Q: The target is a DUF2922 domain-containing protein from Clostridium: MANRLNMRFTTEEEGKYFSLSVDNVKEDANGQPSVTQEQVASLMDLIIAKKIFVTKNGALVGKKDAKVVTTESKEFEMK

The starting antibody Fv, numbered sequentially along each chain, is: VH: EVQLVQSGAEVKKPGESLKISCKGSGYTDINYWIAWVRQMPGKGLEWMGMILPDFSITRYSPSFQGQVTISADKSITTAYLQWSSLKASDTAMYYCARVDDFEYFDHIYWGQGTLVTVSS VL: DIVMTQTPLSSPVTLGQPASISCRSSQSLKDSEGYDALSWLQQRPGQPPRLLIYKANERYSGVPDRFSGSGAGTDFTLKISRVEAEDVGVYYCMQALQAPFTFGGGTKVEIK

Computed backbone of the complex, before any changes:
């Protein structure tokens, strides 16, 4: 099972977003993502405030959304 | 107590690769950062870049972008600084620093430094 | 990038006398909450740097009260009220407002 954190930020250009994805999100003892909404919001606020990324659409100015996407794979045996 | 222990001093020749390490002790949080700082002989401090290990988010100083690779292994709380091909001008002391409150750097912990000497 | 300029480059001081170090930034270090994102570091000979002051005027835990920071915006000062032998070293200002984070060139304090 794979857990990915997807974050989107608003930029100085209206309607233009910056996306940041993080693989292998930390899991709790039950194999569920352990990251909280508060932790993600705080991380995104720091990224904005400290200008960690500069984009072709200007600076990041706000948080659009964030989600954890869990992916499961079923492998088919090929002989 | 937070401690950062860096790998030992290195003596290398130009063109060789090198990967130095910074191992932390204590619990990891998602909001701490590891920074790398260069100090050339007789010179001041230079921020090279940083990594948020839990997310593998890196930010390089423009002067060091493409010159080094910063990485981490969060399972062993270790950050790395790596060169693919060393130059004599890479001779310097390299410090790692952990920043727990990134907003104002009011909780910052320094490693002891790793001296890298690159000479023919 | 925010350029940090320190003066003087060297500050020889008689033991027990004050020292004053200036730091100027190329732009305001005031953040959206009204705080100045300016830190002062001390590097004693042969040692890694250590934090002295953050937010321009807040002493880090365990830092003696003879160290004080002042200033705002673009102009900052570190003062040592009575220099002791253990204060010999190089002092750096650093801006913590935004990446890439940058240091002043350093000021060497030494006993004359």
């Amino acid at each position: 099972m794979a857990n990915r954190l997807n974050m989107r930020f608003t930029t100085e250009e209206e309607g233009k977003y910056f996306s940041l994805s993080v693989d292998n999100v930390k899991e709790d003892a039950n194999g569920q993502p352990s990251v909280t909404q508060e932790q993600v919001a705080s991380l995104m606020d720091l990224i904005i405030a400290k200008k960690i990324f500069v984009t072709k659409n200007g600076a990041l100015v706000g948080k659009k959304d964030a989600k954890v996407v869990t992916t499961e794979s079923k492998e088919f045996e090929m002989k | 107590e937070v401690q950062l222990v860096q790998s030992g001093a290195e003596v290398k020749k130009p063109g060789e690769s090198l990967k130095i390490s910074c191992k932390g002790s204590g619990y990891t949080d998602i909001n701490y950062w590891i920074a790398w700082v260069r100090q050339m002989p007789g010179k001041g401090l230079e921020w090279m870049g940083m990594i948020l290990p839990d997310f593998s988010i890196t930010r390089y100083s423009p002067s060091f972008q493409g010159q080094v690779t910063i990485s981490a292994d969060k399972s062993i709380t270790t950050a790395y600084l790596q060169w693919s091909s060393l130059k004599a001008s890479d001779t310097a002391m390299y410090y790692c620093a952990r920043v727990d409150d990134f907003e104002y750097f009011d909780h910052i912990y320094w490693g002891q430094g790793t001296l890298v000497t690159v000479s023919s | 990038d925010i350029v940090m300029t320190q003066t003087p480059l060297s500050s020889p001081v008689t033991l027990g006398q004050p020292a004053s170090i200036s730091c100027r930034s190329s732009q305001s270090l005031k953040d959206s909450e009204g705080y100045d994102a300016l830190s002062w570091l001390q590097q004693r000979p042969g040692q890694p740097p250590r934090l002295l002051i953050y937010k321009a005027n807040e002493r880090y835990s365990g830092v003696p009260d003879r160290f004080s920071g002042s200033g705002a915006g673009t102009d900052f000062t570190l003062k040592i009220s009575r220099v002791e032998a253990e204060d010999v070293g190089v002092y750096y200002c650093m801006q913590a407002l935004q990446a890439p984070f940058t240091f002043g060139g350093g000021t060497k304090v030494e006993i004359k």

A: Every structure and binding outcome discussed here is a computational prediction, not a measurement.

Q: Heavy Y104 only grazes target K50. What is the net effect of Y104->D on binding?

A: A predicted net loss, so the starting Fv remains the working design. The mutant cannot be placed reliably, and so faint a contact doesn't explain why.

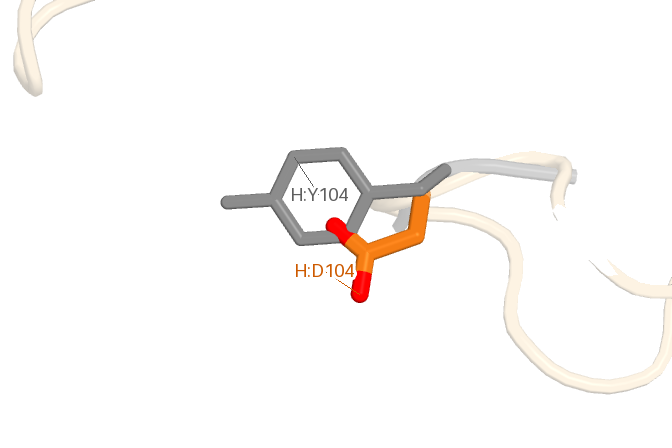
Heavy Y104->D, with old side chains gray, new ones orange and target residues blue, though none is near enough here. Only one of the repeated predictions is pictured each time, with dashes for its possible hydrogen bonds; some don't hold up in repeat predictions, and the text doesn't count them.

Q: Heavy D54 brushes target V22, while light A99 hydrogen-bonds backbone to backbone with target K50 and light F101 rests against that lysine. With heavy D54->E, light A99->Y and light F101->Y, is binding more or less avid?

A: Less avid, by prediction, with no trustworthy pose. The two tyrosines may crowd target K50, but no single mutation can be blamed.

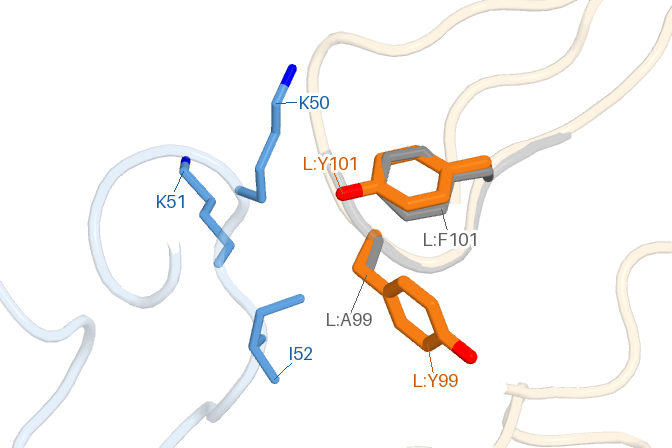
Light A99->Y and F101->Y, overlaid on the earlier pose beside target K50, K51 and I52.

Q: Heavy L52 contacts target L43, heavy D101 has no steady partner, and light A99 has that backbone bond. Tell me what heavy L52->I, heavy D101->H and light A99->V do to affinity.

A: They raise predicted affinity, and this mutant becomes the working design. Heavy I52 still meets target L43, and heavy H101 has no lasting contact. Light V99 keeps the backbone bond and adds hydrophobic packing against target I52, a plausible contributor. Elsewhere, heavy N31 and light Q98 gain hydrogen bonds to target S42 and K51 respectively, and heavy R59 reaches target F53, though some other packing is lost.

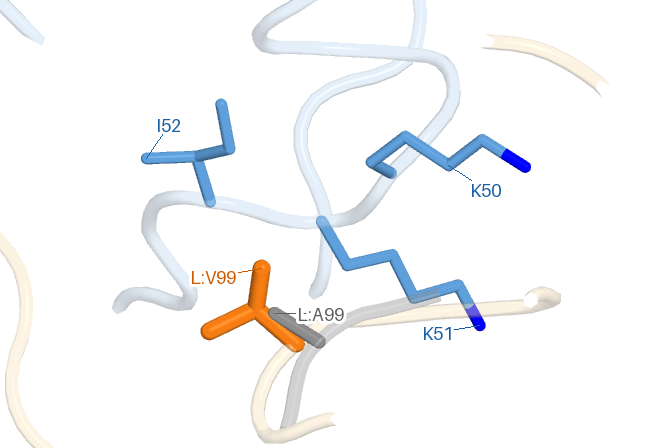
Light A99->V beside target K50, K51 and I52.

Q: Light L97 skims target A49 and K50. Does L97->Y hold the target more firmly than the working design does?

A: No, about as firmly in the model, so leucine stays. Tyrosine remains peripheral, and light Q98 loses its hydrogen bond to target K51 at little apparent cost.

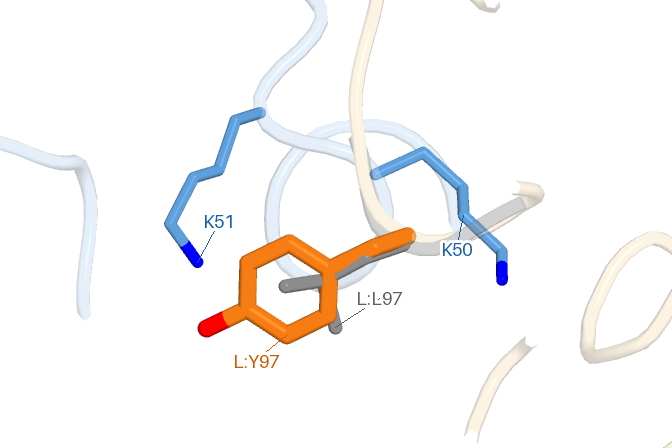
Light L97->Y beside target K50 and K51.

Q: Heavy I57 lies against target V22, L43 and F53, and light V99 against target I52. What is the net effect of heavy I57->R with light V99->A?

A: A large predicted loss, with no dependable pose. The starting Fv accommodates that alanine, so suspicion falls on arginine bringing charge into a hydrophobic patch.

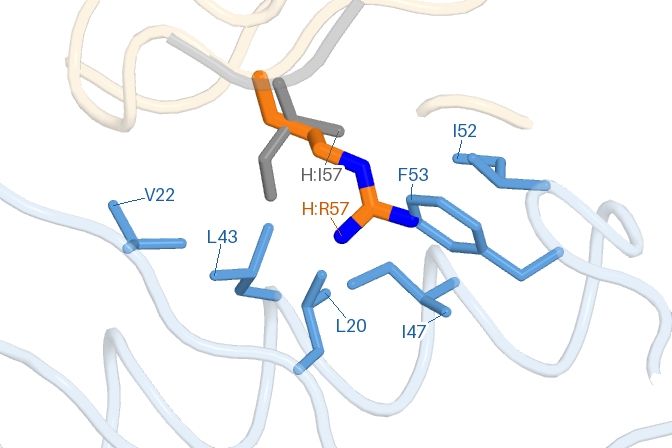
Heavy I57->R, overlaid on the earlier pose near target V22, L43 and F53.

Q: Heavy E103 hydrogen-bonds to target K50 through its backbone. Does the E103->K mutant bind more or less avidly?

A: About equally, by prediction, and it isn't kept. The bond survives, probably because a backbone contact depends little on side-chain charge.

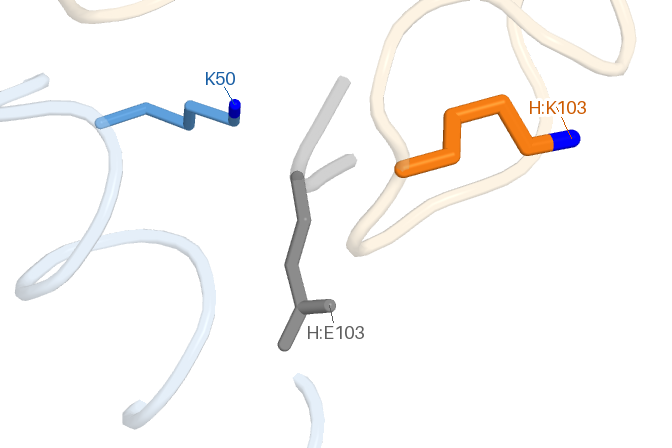
Heavy E103->K beside target K50.

Q: Heavy R59 bonds to the backbone of target I52 and packs against it and F53. Heavy F102 contacts target L46 and K50, and light V99 target K50 and I52. What do heavy R59->K, heavy F102->Y and light V99->I do to affinity?

A: They lower computed affinity. Heavy K59 keeps the hydrogen bond but loses target F53, and heavy Y102 makes no steady contact. Light I99 preserves valine's contacts, so the heavy mutations look likelier causes.

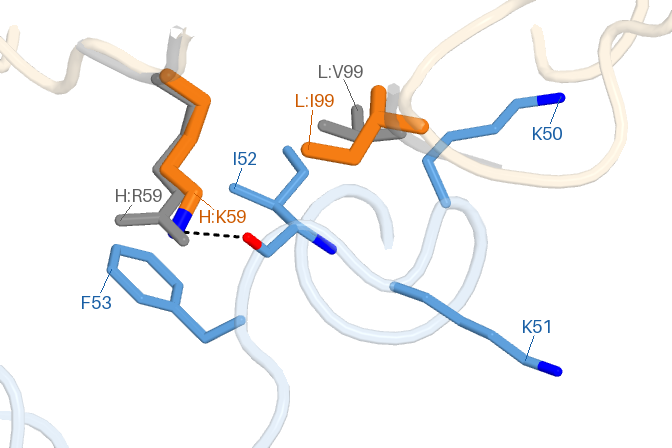
Light V99->I and heavy R59->K beside target K50, K51, I52 and F53.

Q: Heavy F55 nestles among target L5, V22, V35 and L43, and light F101 rests on target K50. Does heavy F55->D with light F101->L give a firmer hold?

A: No, a far weaker one is predicted, and the pose is uncertain. Burying aspartate among hydrophobic residues is probably costly, although the light mutation may contribute.

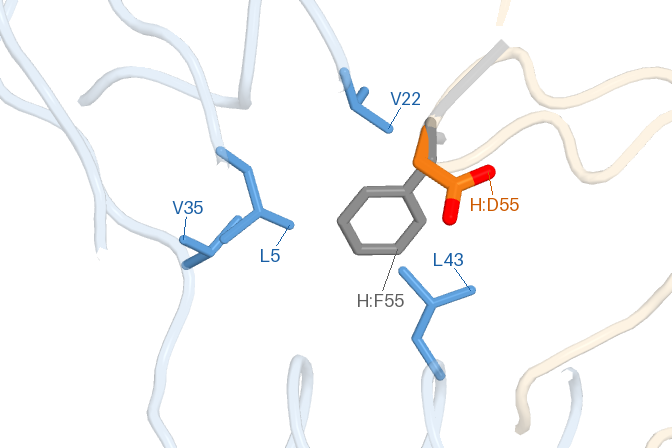
Heavy F55->D, overlaid on the earlier pose among target L5, V22, V35 and L43.

Q: Heavy I52 touches target L43, heavy R59 holds target I52 and F53, and light F101 meets target K50. What is the net effect of heavy I52->N, heavy R59->L and light F101->H?

A: A steep predicted loss, without a reliable placement. Two hydrophobic side chains turn polar and arginine's hydrogen-bonding group disappears; any of these could matter.

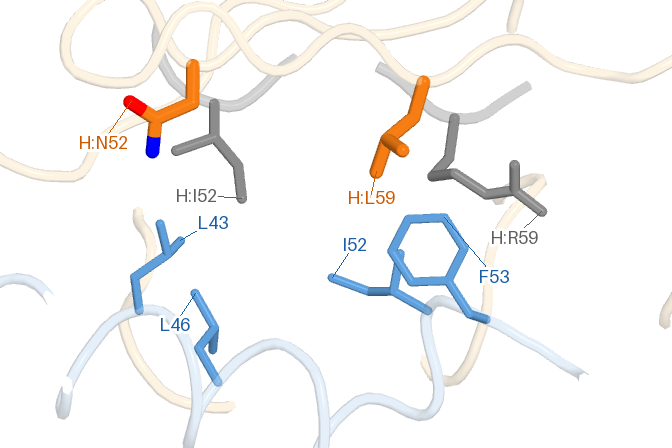
Heavy R59->L and I52->N beside target L43, L46, I52 and F53.

Q: Heavy I30 leans on target Q39, and heavy I57 on target V22, L43 and F53. With I30->Y and I57->W, is binding more or less avid?

A: Far less avid in the prediction, which settles on no clear pose. The larger rings may not fit where the isoleucines do.

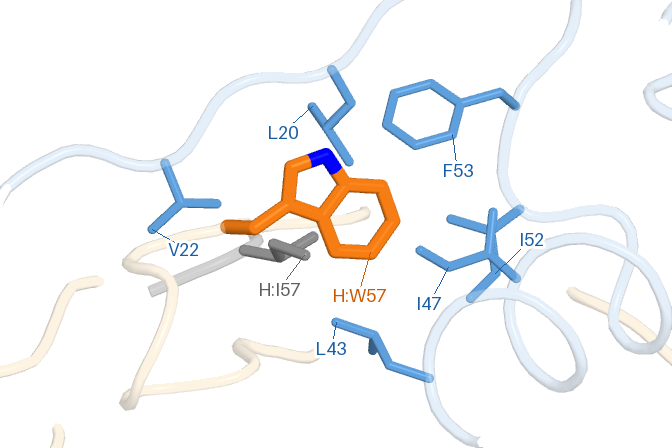
Heavy I57->W near target L20, V22, L43, I47, I52 and F53.

Q: Light L97 lies at the fringe of target A49 and K50. Tell me what L97->K does to affinity.

A: It leaves predicted affinity about unchanged and isn't adopted. Lysine only skims the same residues, suggesting that this position contributes little.

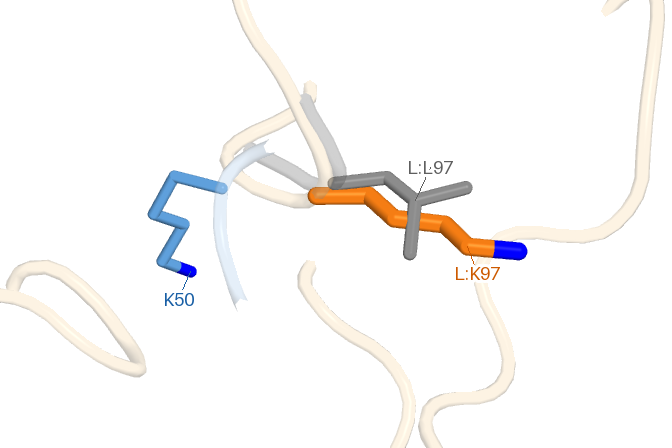
Light L97->K beside target K50.

Q: Heavy F105 has no steady target contact. Does F105->S leave the target more firmly bound?

A: Yes, more firmly in the model, and it joins the working design. Serine makes no steady contact either, but heavy H101 now packs against target K50 and heavy D106 forms a salt bridge with it, while heavy N31 loses its bond to target S42. Removing the ring may let CDR-H3 settle around the lysine.

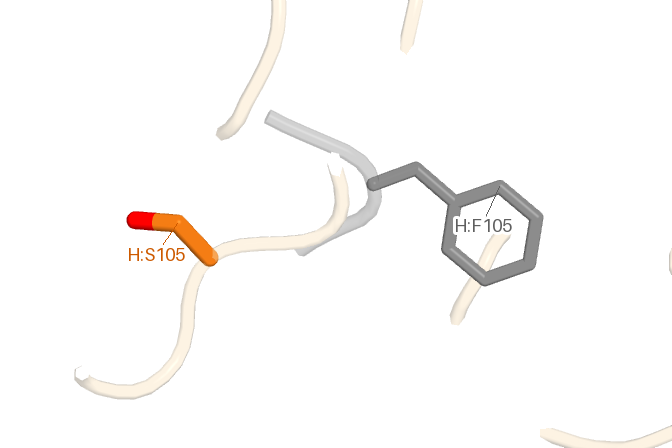
Heavy F105->S, with the old binder overlaid on the new pose and no target residue near enough to draw.

Q: Heavy M50 and light V99 both contact target I52, and the valine's backbone bonds to target K50. What is the net effect of heavy M50->L with light V99->P?

A: Essentially none is predicted, so neither is kept. Leucine only brushes target I52. Proline retains its packing but lacks the amide hydrogen for the backbone bond, which seems dispensable here.

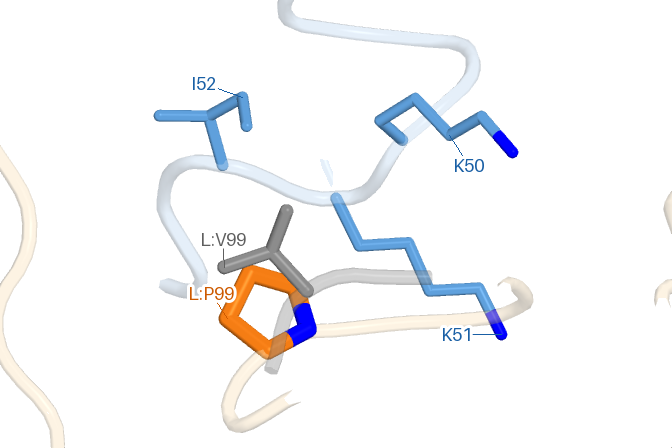
Light V99->P beside target K50, K51 and I52.

Q: Heavy F55 contacts target L5, V22, V35 and L43. Is binding more or less avid with F55->A alone?

A: Far less avid, by prediction. Alanine reaches only target V22 and L43, and heavy I57 loses both of those contacts. The ring apparently fills this hydrophobic patch and steadies its neighbor.

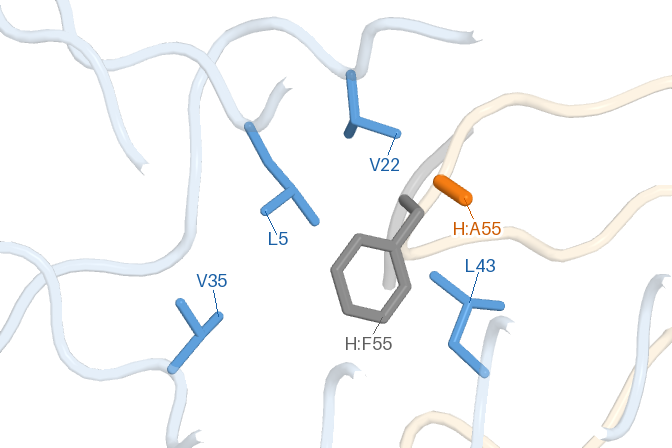
Heavy F55->A among target L5, V22, V35 and L43.

Q: Heavy R59 has its hydrogen bond to target I52 and its packing on that residue and F53. What does R59->M do to affinity?

A: It lowers expected affinity. Methionine still touches target I52, but the hydrogen bond and the F53 contact disappear, which probably explains the drop.

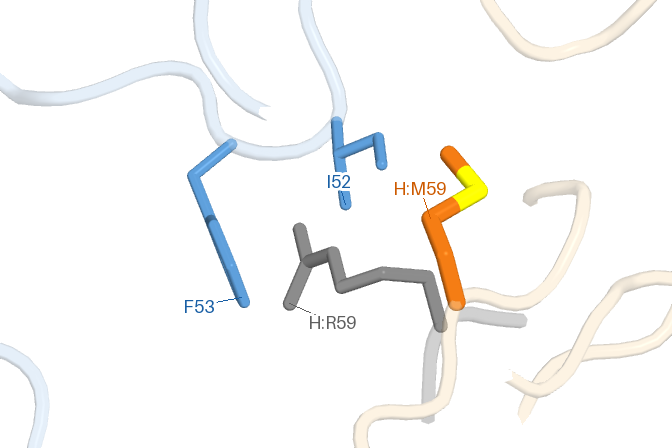
Heavy R59->M beside target I52 and F53.

Q: Does heavy R59->F, replacing that same arginine, hold the target more firmly than the working design?

A: No, less firmly in the model. Phenylalanine also keeps only the packing on target I52, and heavy H101 loses target K50. Hydrophobic bulk seems no substitute for arginine's reach and polar tip.

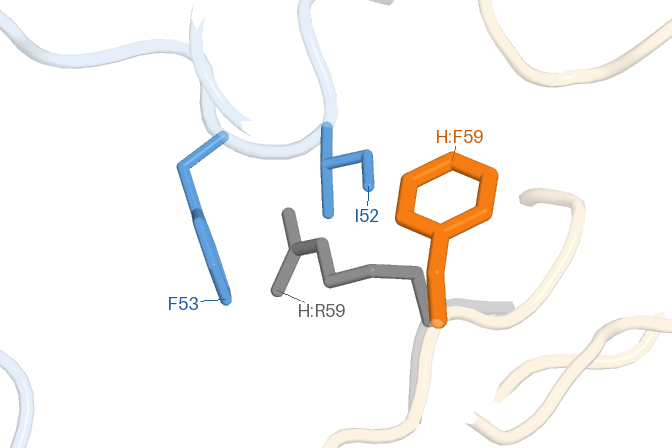
Heavy R59->F beside target I52 and F53.

Q: Heavy H101 now contacts target L46 and K50, while heavy S105 has no steady partner. What is the net effect of H101->D with S105->D?

A: A predicted net loss. Heavy D101 keeps target L46 but loses K50, and new packing by heavy N31 and W33, on target L43 and I52 respectively, doesn't compensate. Extra negative charge near heavy D106 may unsettle the loop.

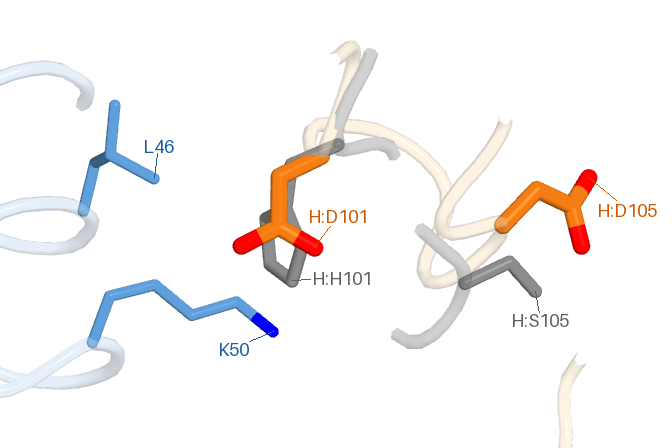
Heavy H101->D and S105->D with target L46 and K50.

Q: Heavy N31 lacks a steady contact in the working design, and light A96 bonds to target K50 through its backbone. With heavy N31->V and light A96->L, is binding more or less avid?

A: More avid, by prediction, and both are kept. Heavy V31 packs against target S42, L43 and L46, while light L96 retains the backbone bond. Valine's fit on that largely hydrophobic helix face is the likelier cause, though no mutant isolates it.

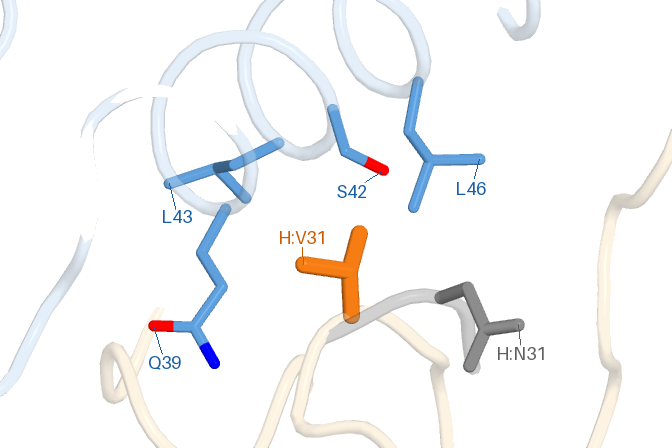
Heavy N31->V beside target Q39, S42, L43 and L46.

Q: Which design is best overall?

A: The one carrying heavy N31->V, L52->I, D101->H and F105->S, plus light A96->L and A99->V. It is predicted to bind far better than the start, with a confidently modelled interface: VH: EVQLVQSGAEVKKPGESLKISCKGSGYTDIVYWIAWVRQMPGKGLEWMGMIIPDFSITRYSPSFQGQVTISADKSITTAYLQWSSLKASDTAMYYCARVDHFEYSDHIYWGQGTLVTVSS VL: DIVMTQTPLSSPVTLGQPASISCRSSQSLKDSEGYDALSWLQQRPGQPPRLLIYKANERYSGVPDRFSGSGAGTDFTLKISRVEAEDVGVYYCMQLLQVPFTFGGGTKVEIK

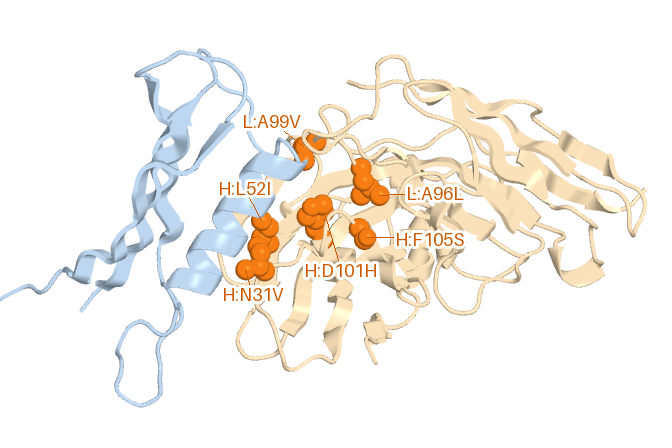
The final complex, with the target pale blue, the binder pale orange and side chains that differ from the start as orange spheres.

Q: What does this target want from a binder?

A: The predictions favor well-fitted hydrophobic side chains around target V22, L43 and L46: an aromatic ring at heavy F55, supported by branched residues at heavy V31, I52 and I57. They favor arginine at heavy 59, which both bonds to the backbone of target I52 and reaches target F53. They also favor surrounding target K50, with packing from heavy W33, heavy H101 and light F101, a salt bridge from heavy D106, and backbone bonds from light L96 and V99. A small serine at heavy 105 appears to help indirectly, while light 97 and heavy 103 tolerate the substitutions tried.

They disfavor shrinking heavy F55 or replacing heavy R59. Less certainly, because those mutations come in combinations, they argue against charge at heavy 55 or 57, bulky rings at heavy 30 and 57, aspartates at heavy 101 and 105, and replacing light F101.